The target was the Obg domain of the GTPase Obg from Mycolicibacterium vanbaalenii.

Target sequence: TRFIDRVVIHARAGNGGNGCASVHREKFKPLGGPDGGNGGRGGSVVFVVDPQVHTLLDFHFHPHVVAPSGKQGAGSNRDGAAGTDLEVKVPDGTVVLDEHGQILADLVGEGTRFEAAAGGRGGLGNAALASRARKAPGFALLGEKGESRDLTLELKTV

Starting minibinder, 66 residues: MKHKPKLFKKNGEQYLRVDKELFEYYKEDAEEIAKILLKRGYISSYEITDDEVIYKLKSKTSIKPI

Structure prediction before any mutation:
């Protein structure tokens, strides 16, 4: 006799980090020399098939999976670190469905990956917006929000 | 007296205006800078005049003024 284990997972990818709008003083430049670095991308939530994982039980107790955000850019052209992808291990044969019940993936084979939620794009620092003459506008771009998705995981058990 | 870029909305779309002393500082390079924003997918269009540049921001784009 077979049972279908089924759980809804709430995946939230990380936001991109903000770009930095810093300046380093330079002669004859009212905005200074632009030296703000980019924000890092947010971490994605990724399902990964692991043969050592046999059930969806942990997800029934911990259905929220949240990847870290990217870090803010800094002055002196320092980019923010990317958020680490969150690898969420799932059993071989896990089926992923969207909120409408449509099958998005059938995850078969060790190491099979599925991006459940994409991390947000990091913002551009003002150094990345500079012209070849090192003139930049007086702003930086903020990081973009990461995806949030509700996904159903199904697994046939024996 | 610093002149910060200004955000405004028109017909549900978000725009960023840069004018006066700030625009004067970089207006020779304004097209190059706008093309960077366009190429990287942060704006959908731009308009450059003698006194200002206006960027039409994509929905996910936000800015941090200096």
């Amino acid at each position: 006799t077979r049972f279908i284990d089924r759980v809804v997972i709430h995946a939230r990818a990380g936001n991109g980090g903000n770009g930095c709008a810093s300046v380093h003083r330079e002669k004859f430049k009212p905005l200074g020399g632009p030296d703000g670095g980019n924000g890092g991308r947010g971490g994605s939530v990724v399902f990964v098939v692991d043969p050592q994982v046999h059930t969806l039980l942990d997800f029934h107790f911990h259905p929220h999976v949240v990847a870290p955000s990217g870090k803010q850019g800094a002055g002196s052209n320092r980019d923010g670190a990317a958020g680490t992808d969150l690898e969420v291990k799932v059993p071989d044969g896990t089926v992923v469905l969207d909120e409408h019940g449509q099958i998005l993936a059938d995850l078969v084979g060790e190491g099979t990956r599925f991006e459940a939620a994409a991390g947000g794009r990091g913002g551009l620092g003002n150094a990345a917006l500079a012209s070849r003459a090192r003139k930049a506008p007086g702003f930086a771009l903020l990081g973009e929000k990461g995806e949030s998705r509700d996904l159903t995981l199904e697994l046939k058990t024996v | 007296m610093k002149h910060k870029p200004k955000l405004f909305k028109k017909n549900g779309e978000q725009y960023l205006r840069v004018d006066k002393e700030l625009f004067e500082y970089y207006k020779e390079d304004a097209e190059e800078i706008a093309k960077i924003l366009l190429k990287r997918g942060y704006i959908s269009s731009y308009e450059i005049t003698d006194d200002e540049v206006i960027y039409k921001l994509k929905s996910k784009t936000s800015i941090k003024p200096i």

All structures here were predicted, and every binding outcome was computed from them rather than measured.

## Trial 1: Position 32

In silico, changing the binder's glutamate 32 to tryptophan left affinity about the same, so the starting sequence remained the working design. Both side chains lay against target Ser131 and Arg132, while a hydrogen bond to the target backbone moved from Arg132 to Ala130. The large ring may simply have traded one contact for an equivalent one.

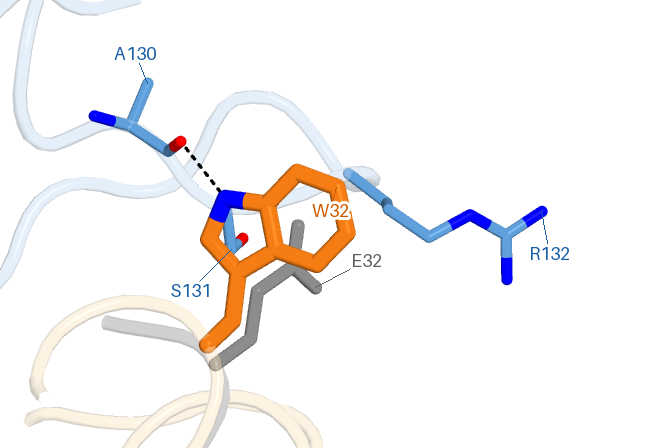
Glutamate 32 (gray) to tryptophan (orange), with target Ala130, Ser131 and Arg132 in blue. These views use one predicted model apiece and draw its polar contacts as dashes; the text follows the consensus of the predictions, so the two can differ.

## Trial 2: Positions 40 and 65

Carrying arginine 40 to tryptophan and proline 65 to tyrosine, the binder formed a predicted interaction that roughly matched the working design's, and neither substitution was kept. Trp40 retained the backbone hydrogen bond to target Arg121 but lost contact with target Leu124. Tyr65, like the proline, only grazed the target, so the added bulk apparently found little to grip.

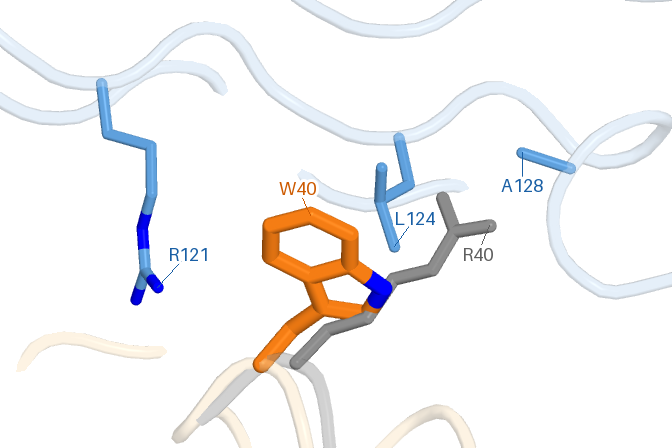
Arginine 40 to tryptophan, with target Arg121, Leu124 and Ala128.

## Trial 3: Position 66

Isoleucine 66 to threonine probably left the modelled binder holding on less tightly, and was dropped. Ile66 had touched target Ala21 and Gly138 and shared a backbone hydrogen bond with the latter. The variant could not be placed reliably, leaving the cause unclear.

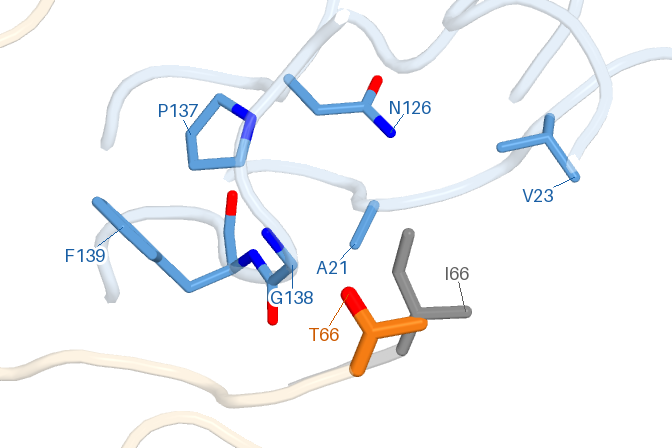
Isoleucine 66 to threonine, with target Ala21, Val23, Asn126 and Gly138.

## Trial 4: Position 29

In the model, aspartate 29 to asparagine made the binder less sticky, so aspartate stayed. Asp29 had rested against target Ser131, but no dependable arrangement emerged for the variant. Because asparagine is nearly the same size, the negative charge or hydrogen-bonding pattern of aspartate may be what matters.

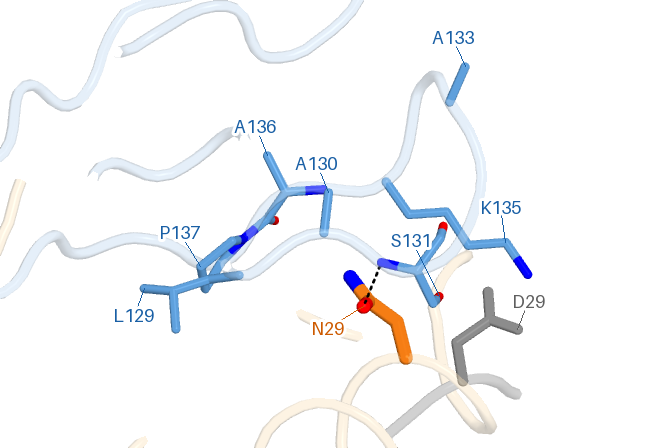
Aspartate 29 to asparagine, with target Ser131, Ala133 and Lys135.

## Trial 5: Position 25

The computed interaction of the tyrosine 25 to methionine variant probably lost strength, and the working design stood. From the binder's first helix, Tyr25 had reached target Lys29, Pro30, Leu31 and Lys135. A flexible chain may be a poor replacement for that broad ring, though the variant's contacts were uncertain.

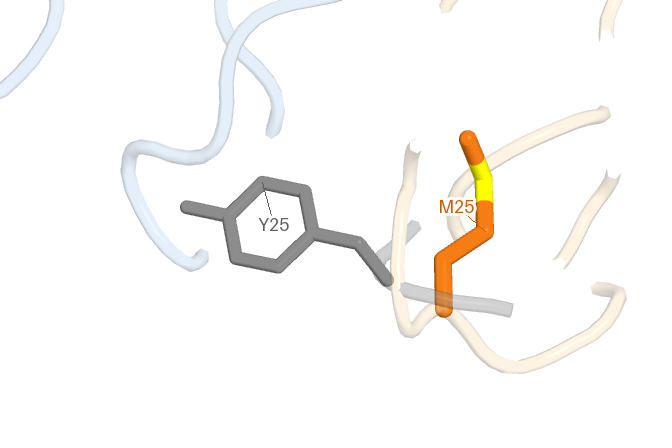
Tyrosine 25 to methionine, with the old binder laid onto the new pose and no target residue close enough to draw.

## Trial 6: Positions 29 and 64

Aspartate 29 to leucine with lysine 64 to proline was predicted to weaken binding, and was set aside. There was no trustworthy complex to inspect. Leucine removed the charge beside target Ser131, while proline, lacking a backbone NH, could have disrupted the hydrogen bond between binder Lys64 and target Ala140. Either might be responsible.

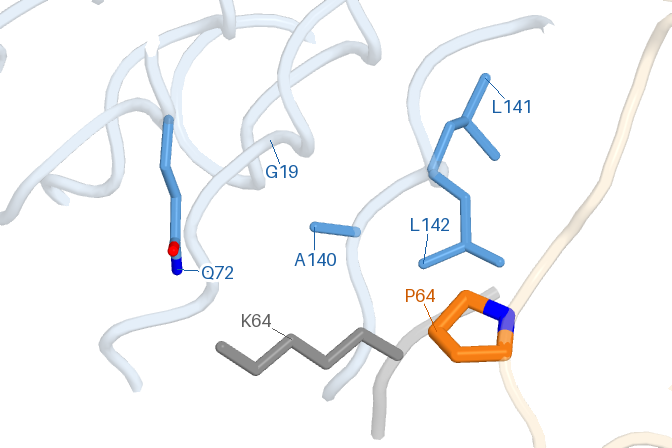
Lysine 64 to proline, with target Ala140, Leu141 and Leu142.

## Trial 7: Positions 25 and 64

In silico, tyrosine 25 to aspartate plus lysine 64 to histidine lowered affinity, and both were discarded. The pair replaced a well-packed ring with a small acid and altered the side chain lying against target Leu142. With the binder's placement unresolved and neither substitution tested alone, their effects could not be separated.

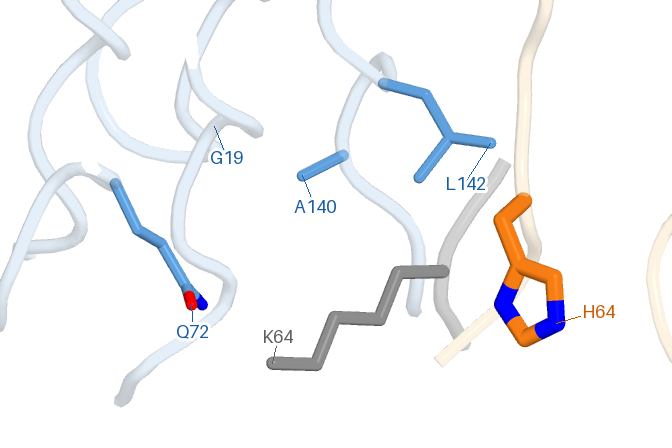
Lysine 64 to histidine, with target Gly19, Gln72, Ala140 and Leu142.

## Trial 8: Positions 32 and 60

With glutamate 32 to lysine and lysine 60 to leucine, the binder formed a weaker predicted interaction than the working design, which was retained. Glu32 had sat against target Arg132, and Lys60 against target Glu144. Losing these pairings of opposite charges is a plausible cause, although the variant's own contacts could not be established.

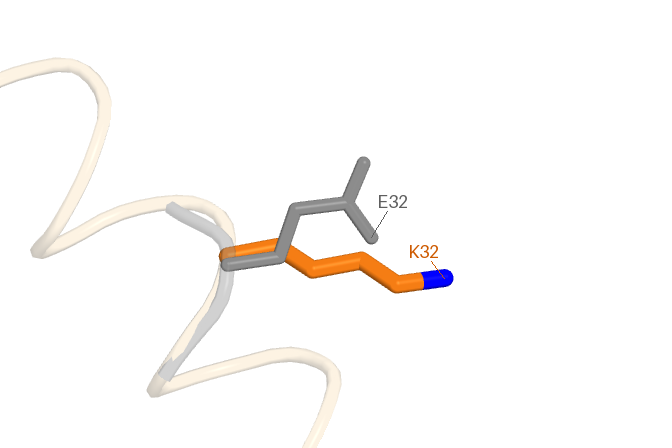
Glutamate 32 to lysine, with the old binder overlaid on the new pose and no target residue near enough to show.

## Trial 9: Positions 26 and 64

Tyrosine 26 to phenylalanine together with lysine 64 to isoleucine was expected to bind more tightly, and this variant became the working design. Lacking the hydroxyl, Phe26 kept its contact with target Pro137 and gave up the one with target Lys135. Ile64 preserved the backbone bond to target Ala140 and the packing against target Leu142, and also reached target Asn18. Both substitutions made the binder more hydrophobic, but this trial alone could not say which helped.

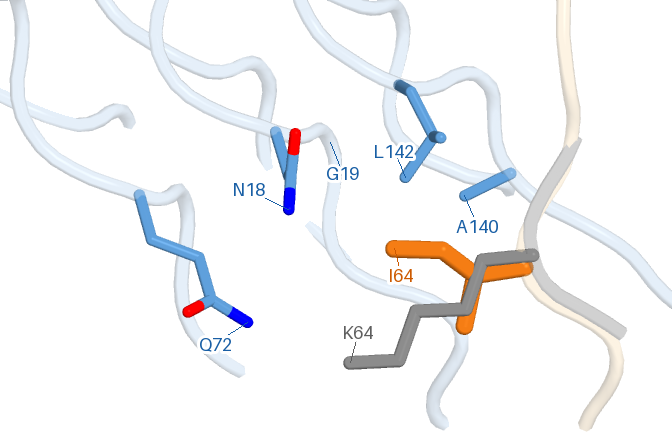
Lysine 64 to isoleucine, with target Asn18, Ala140 and Leu142.

## Trial 10: Positions 5 and 62

As modelled, proline 5 to leucine and serine 62 to valine probably made the binder less sticky, and were not adopted. Leu5 still touched target Phe139, and Val62 kept serine's backbone bond and packing with target Leu142. These unchanged contacts explain little. Among several shifts elsewhere, binder Tyr25 lost its hold on target Lys135, which may have contributed.

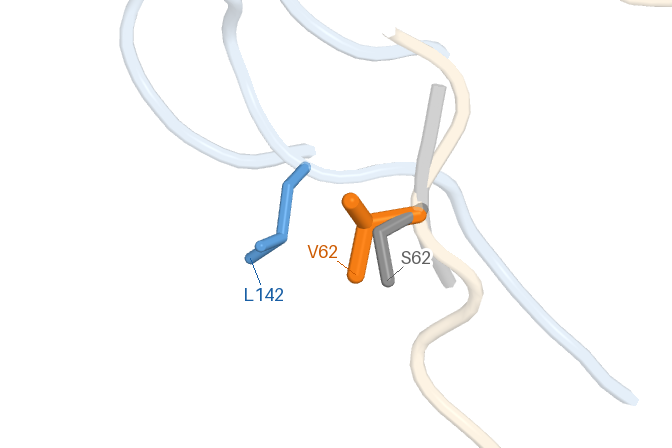
Serine 62 to valine, with target Leu142.

## Trial 11: Position 62

The serine 62 to isoleucine variant lost a great deal of predicted binding strength and was rejected. Ser62 had paired backbone to backbone with target Leu142, whereas the variant found no convincing fit. Taken with the valine trial, this suggests that the binder's loop has trouble accommodating a branched, hydrophobic side chain here.

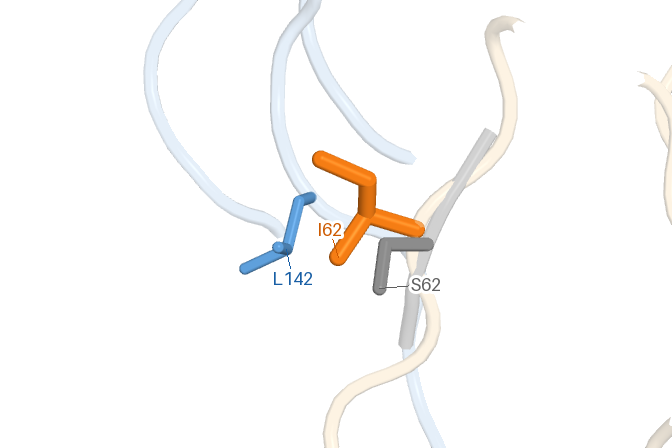
Serine 62 to isoleucine, with target Leu142.

## Trial 12: Position 5

Proline 5 to isoleucine was predicted to leave binding essentially unchanged, so proline stayed. Pro5 had leaned on target Phe139, while Ile5 only brushed target Pro137, Gly138 and Phe139. Close packing from this position therefore seems to contribute little.

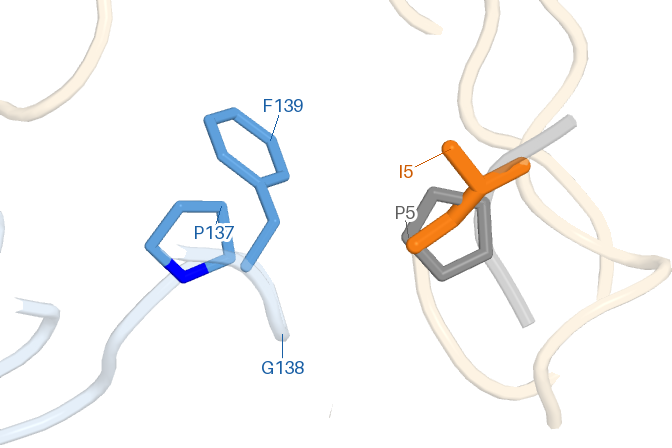
Proline 5 to isoleucine, with target Pro137, Gly138 and Phe139.

## Trial 13: Position 64

In silico, returning isoleucine 64 to lysine did not appreciably alter affinity, and the working design kept Ile64. Lysine lost the contact with target Asn18 but maintained those with target Ala140 and Leu142. Since this variant differed from the start only by Phe26, that residue most likely supplied the gain in trial 9.

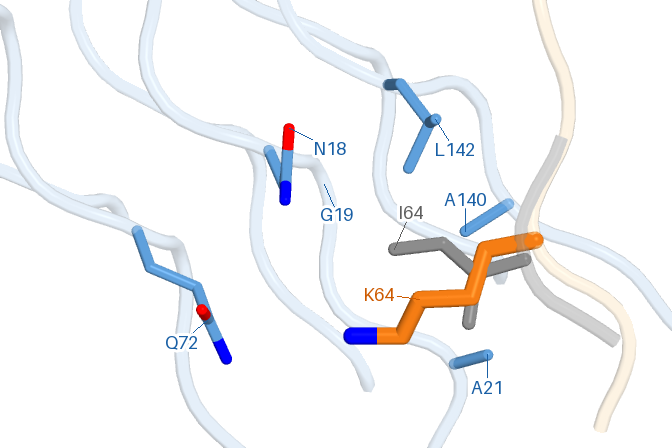
Isoleucine 64 to lysine, with target Asn18, Ala140 and Leu142.

## Trial 14: Position 40

Carrying arginine 40 to glutamine, the binder formed a slightly stronger predicted interaction, and the substitution joined the working design. In the second helix, Gln40 made the same backbone bond to target Arg121 and the same contact with target Leu124 as arginine had. The contacts do not explain this small gain.

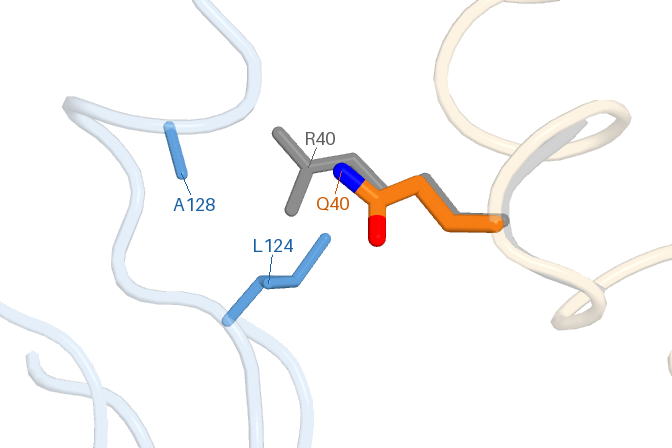
Arginine 40 to glutamine, with target Leu124 and Ala128.

## Trial 15: Position 66

Isoleucine 66 to asparagine left the modelled binder holding on about as tightly, and was not carried forward. Asn66 kept the backbone bond and packing with target Gly138, lost contact with target Ala21, and added a hydrogen bond to the backbone of target Phe139. The new polar contact may have offset the lost packing.

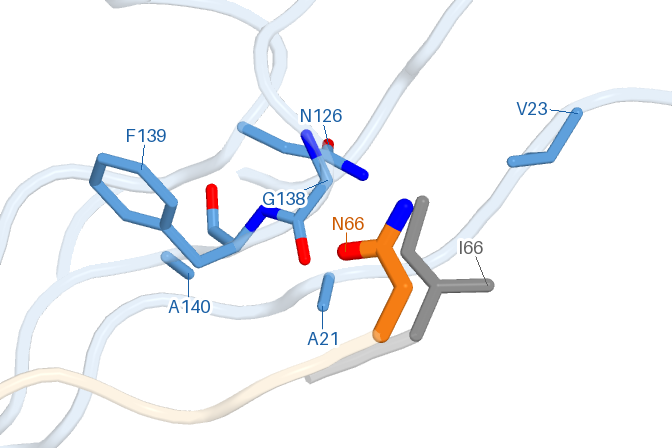
Isoleucine 66 to asparagine, with target Ala21, Gly138 and Phe139.

## Trial 16: Position 66

In the model, isoleucine 66 to glutamate made the binder stickier, and it entered the working design. Glu66 preserved isoleucine's contacts with target Ala21 and Gly138, while also touching target Val23 and hydrogen bonding to target Asn126. Elsewhere, binder Leu22 gained contact with target Pro137. Glutamate is longer than threonine or asparagine, which may let its carbon stem pack while its tip reaches a polar partner.

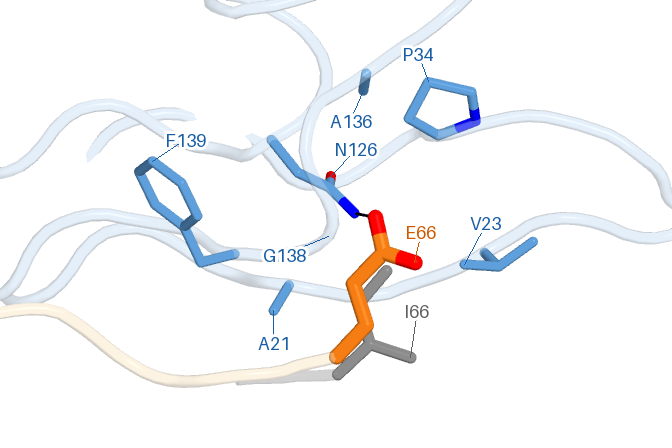
Isoleucine 66 to glutamate, with target Ala21, Val23, Asn126 and Gly138.

## Trial 17: Position 26

On reverting phenylalanine 26 to tyrosine, the computed interaction became far weaker than the working design's, so Phe26 stayed. The ring now met target Lys135 instead of Pro137. Binder Tyr25 also lost its hydrogen bond and packing with target Lys135, and binder Leu22 lost contact with target Gly138. The hydroxyl may be hard to accommodate beside the nonpolar proline, unsettling neighbors along the helix.

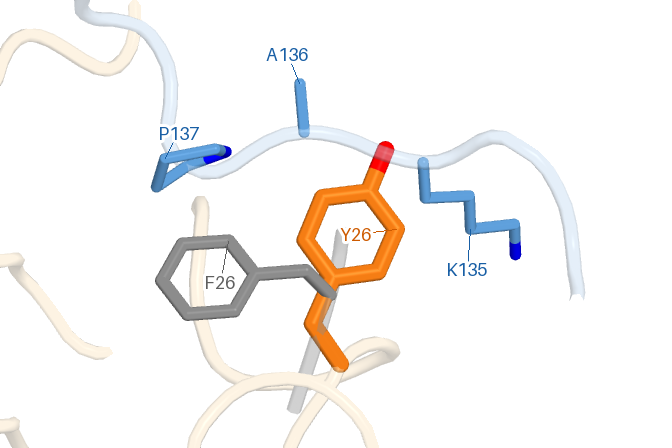
Phenylalanine 26 to tyrosine, with target Lys135, Ala136 and Pro137.

## The final design

The best design came from trial 16 and combined tyrosine 26 to phenylalanine, arginine 40 to glutamine, lysine 64 to isoleucine and isoleucine 66 to glutamate. It was predicted to bind far better than the start, with a confidently modelled interface.

Final sequence: MKHKPKLFKKNGEQYLRVDKELFEYFKEDAEEIAKILLKQGYISSYEITDDEVIYKLKSKTSIIPE

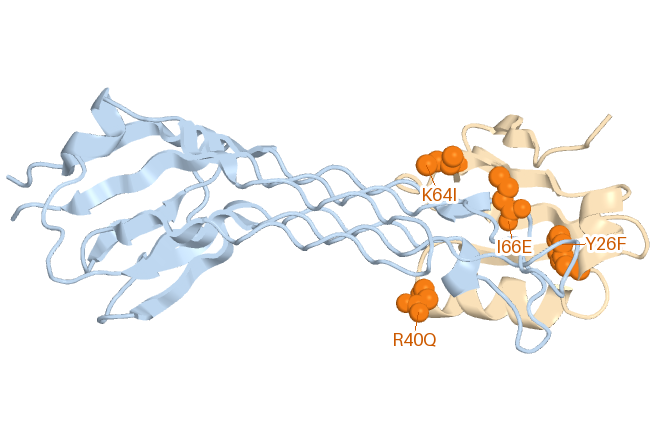
The whole final complex, with the target in pale blue, the binder in pale orange and the side chains that differ from the start as orange spheres.

## What this target wants

The predictions favor a binder that pairs its backbone with the target's and covers the nonpolar surface nearby. Binder positions 62, 64 and 66 made backbone hydrogen bonds to target Leu142, Ala140 and Gly138, respectively. Binder Leu16, Tyr55 and Ile63 gathered around target Phe139, while binder Ile33, Ile36, Leu37 and Tyr42 together covered target Pro137, Leu129, Leu141 and Leu124, though none of those seven binder residues was varied.

The clearest side-chain preferences are phenylalanine at 26, against target Pro137, and glutamate at 66, within reach of target Asn126. The predictions also favor a small serine at 62, an acidic aspartate at 29, probably the tyrosine ring at 25 and, slightly, glutamine at 40. There is more freedom at 5 (proline or isoleucine), 32 (glutamate or tryptophan) and 64 (lysine or isoleucine).

They argue most strongly against tyrosine at 26 and isoleucine at 62, and also against asparagine at 29 and probably methionine at 25 and threonine at 66. Proline in the paired strand at 64 and a positive charge at 32 deserve caution, although each was tested only alongside another substitution.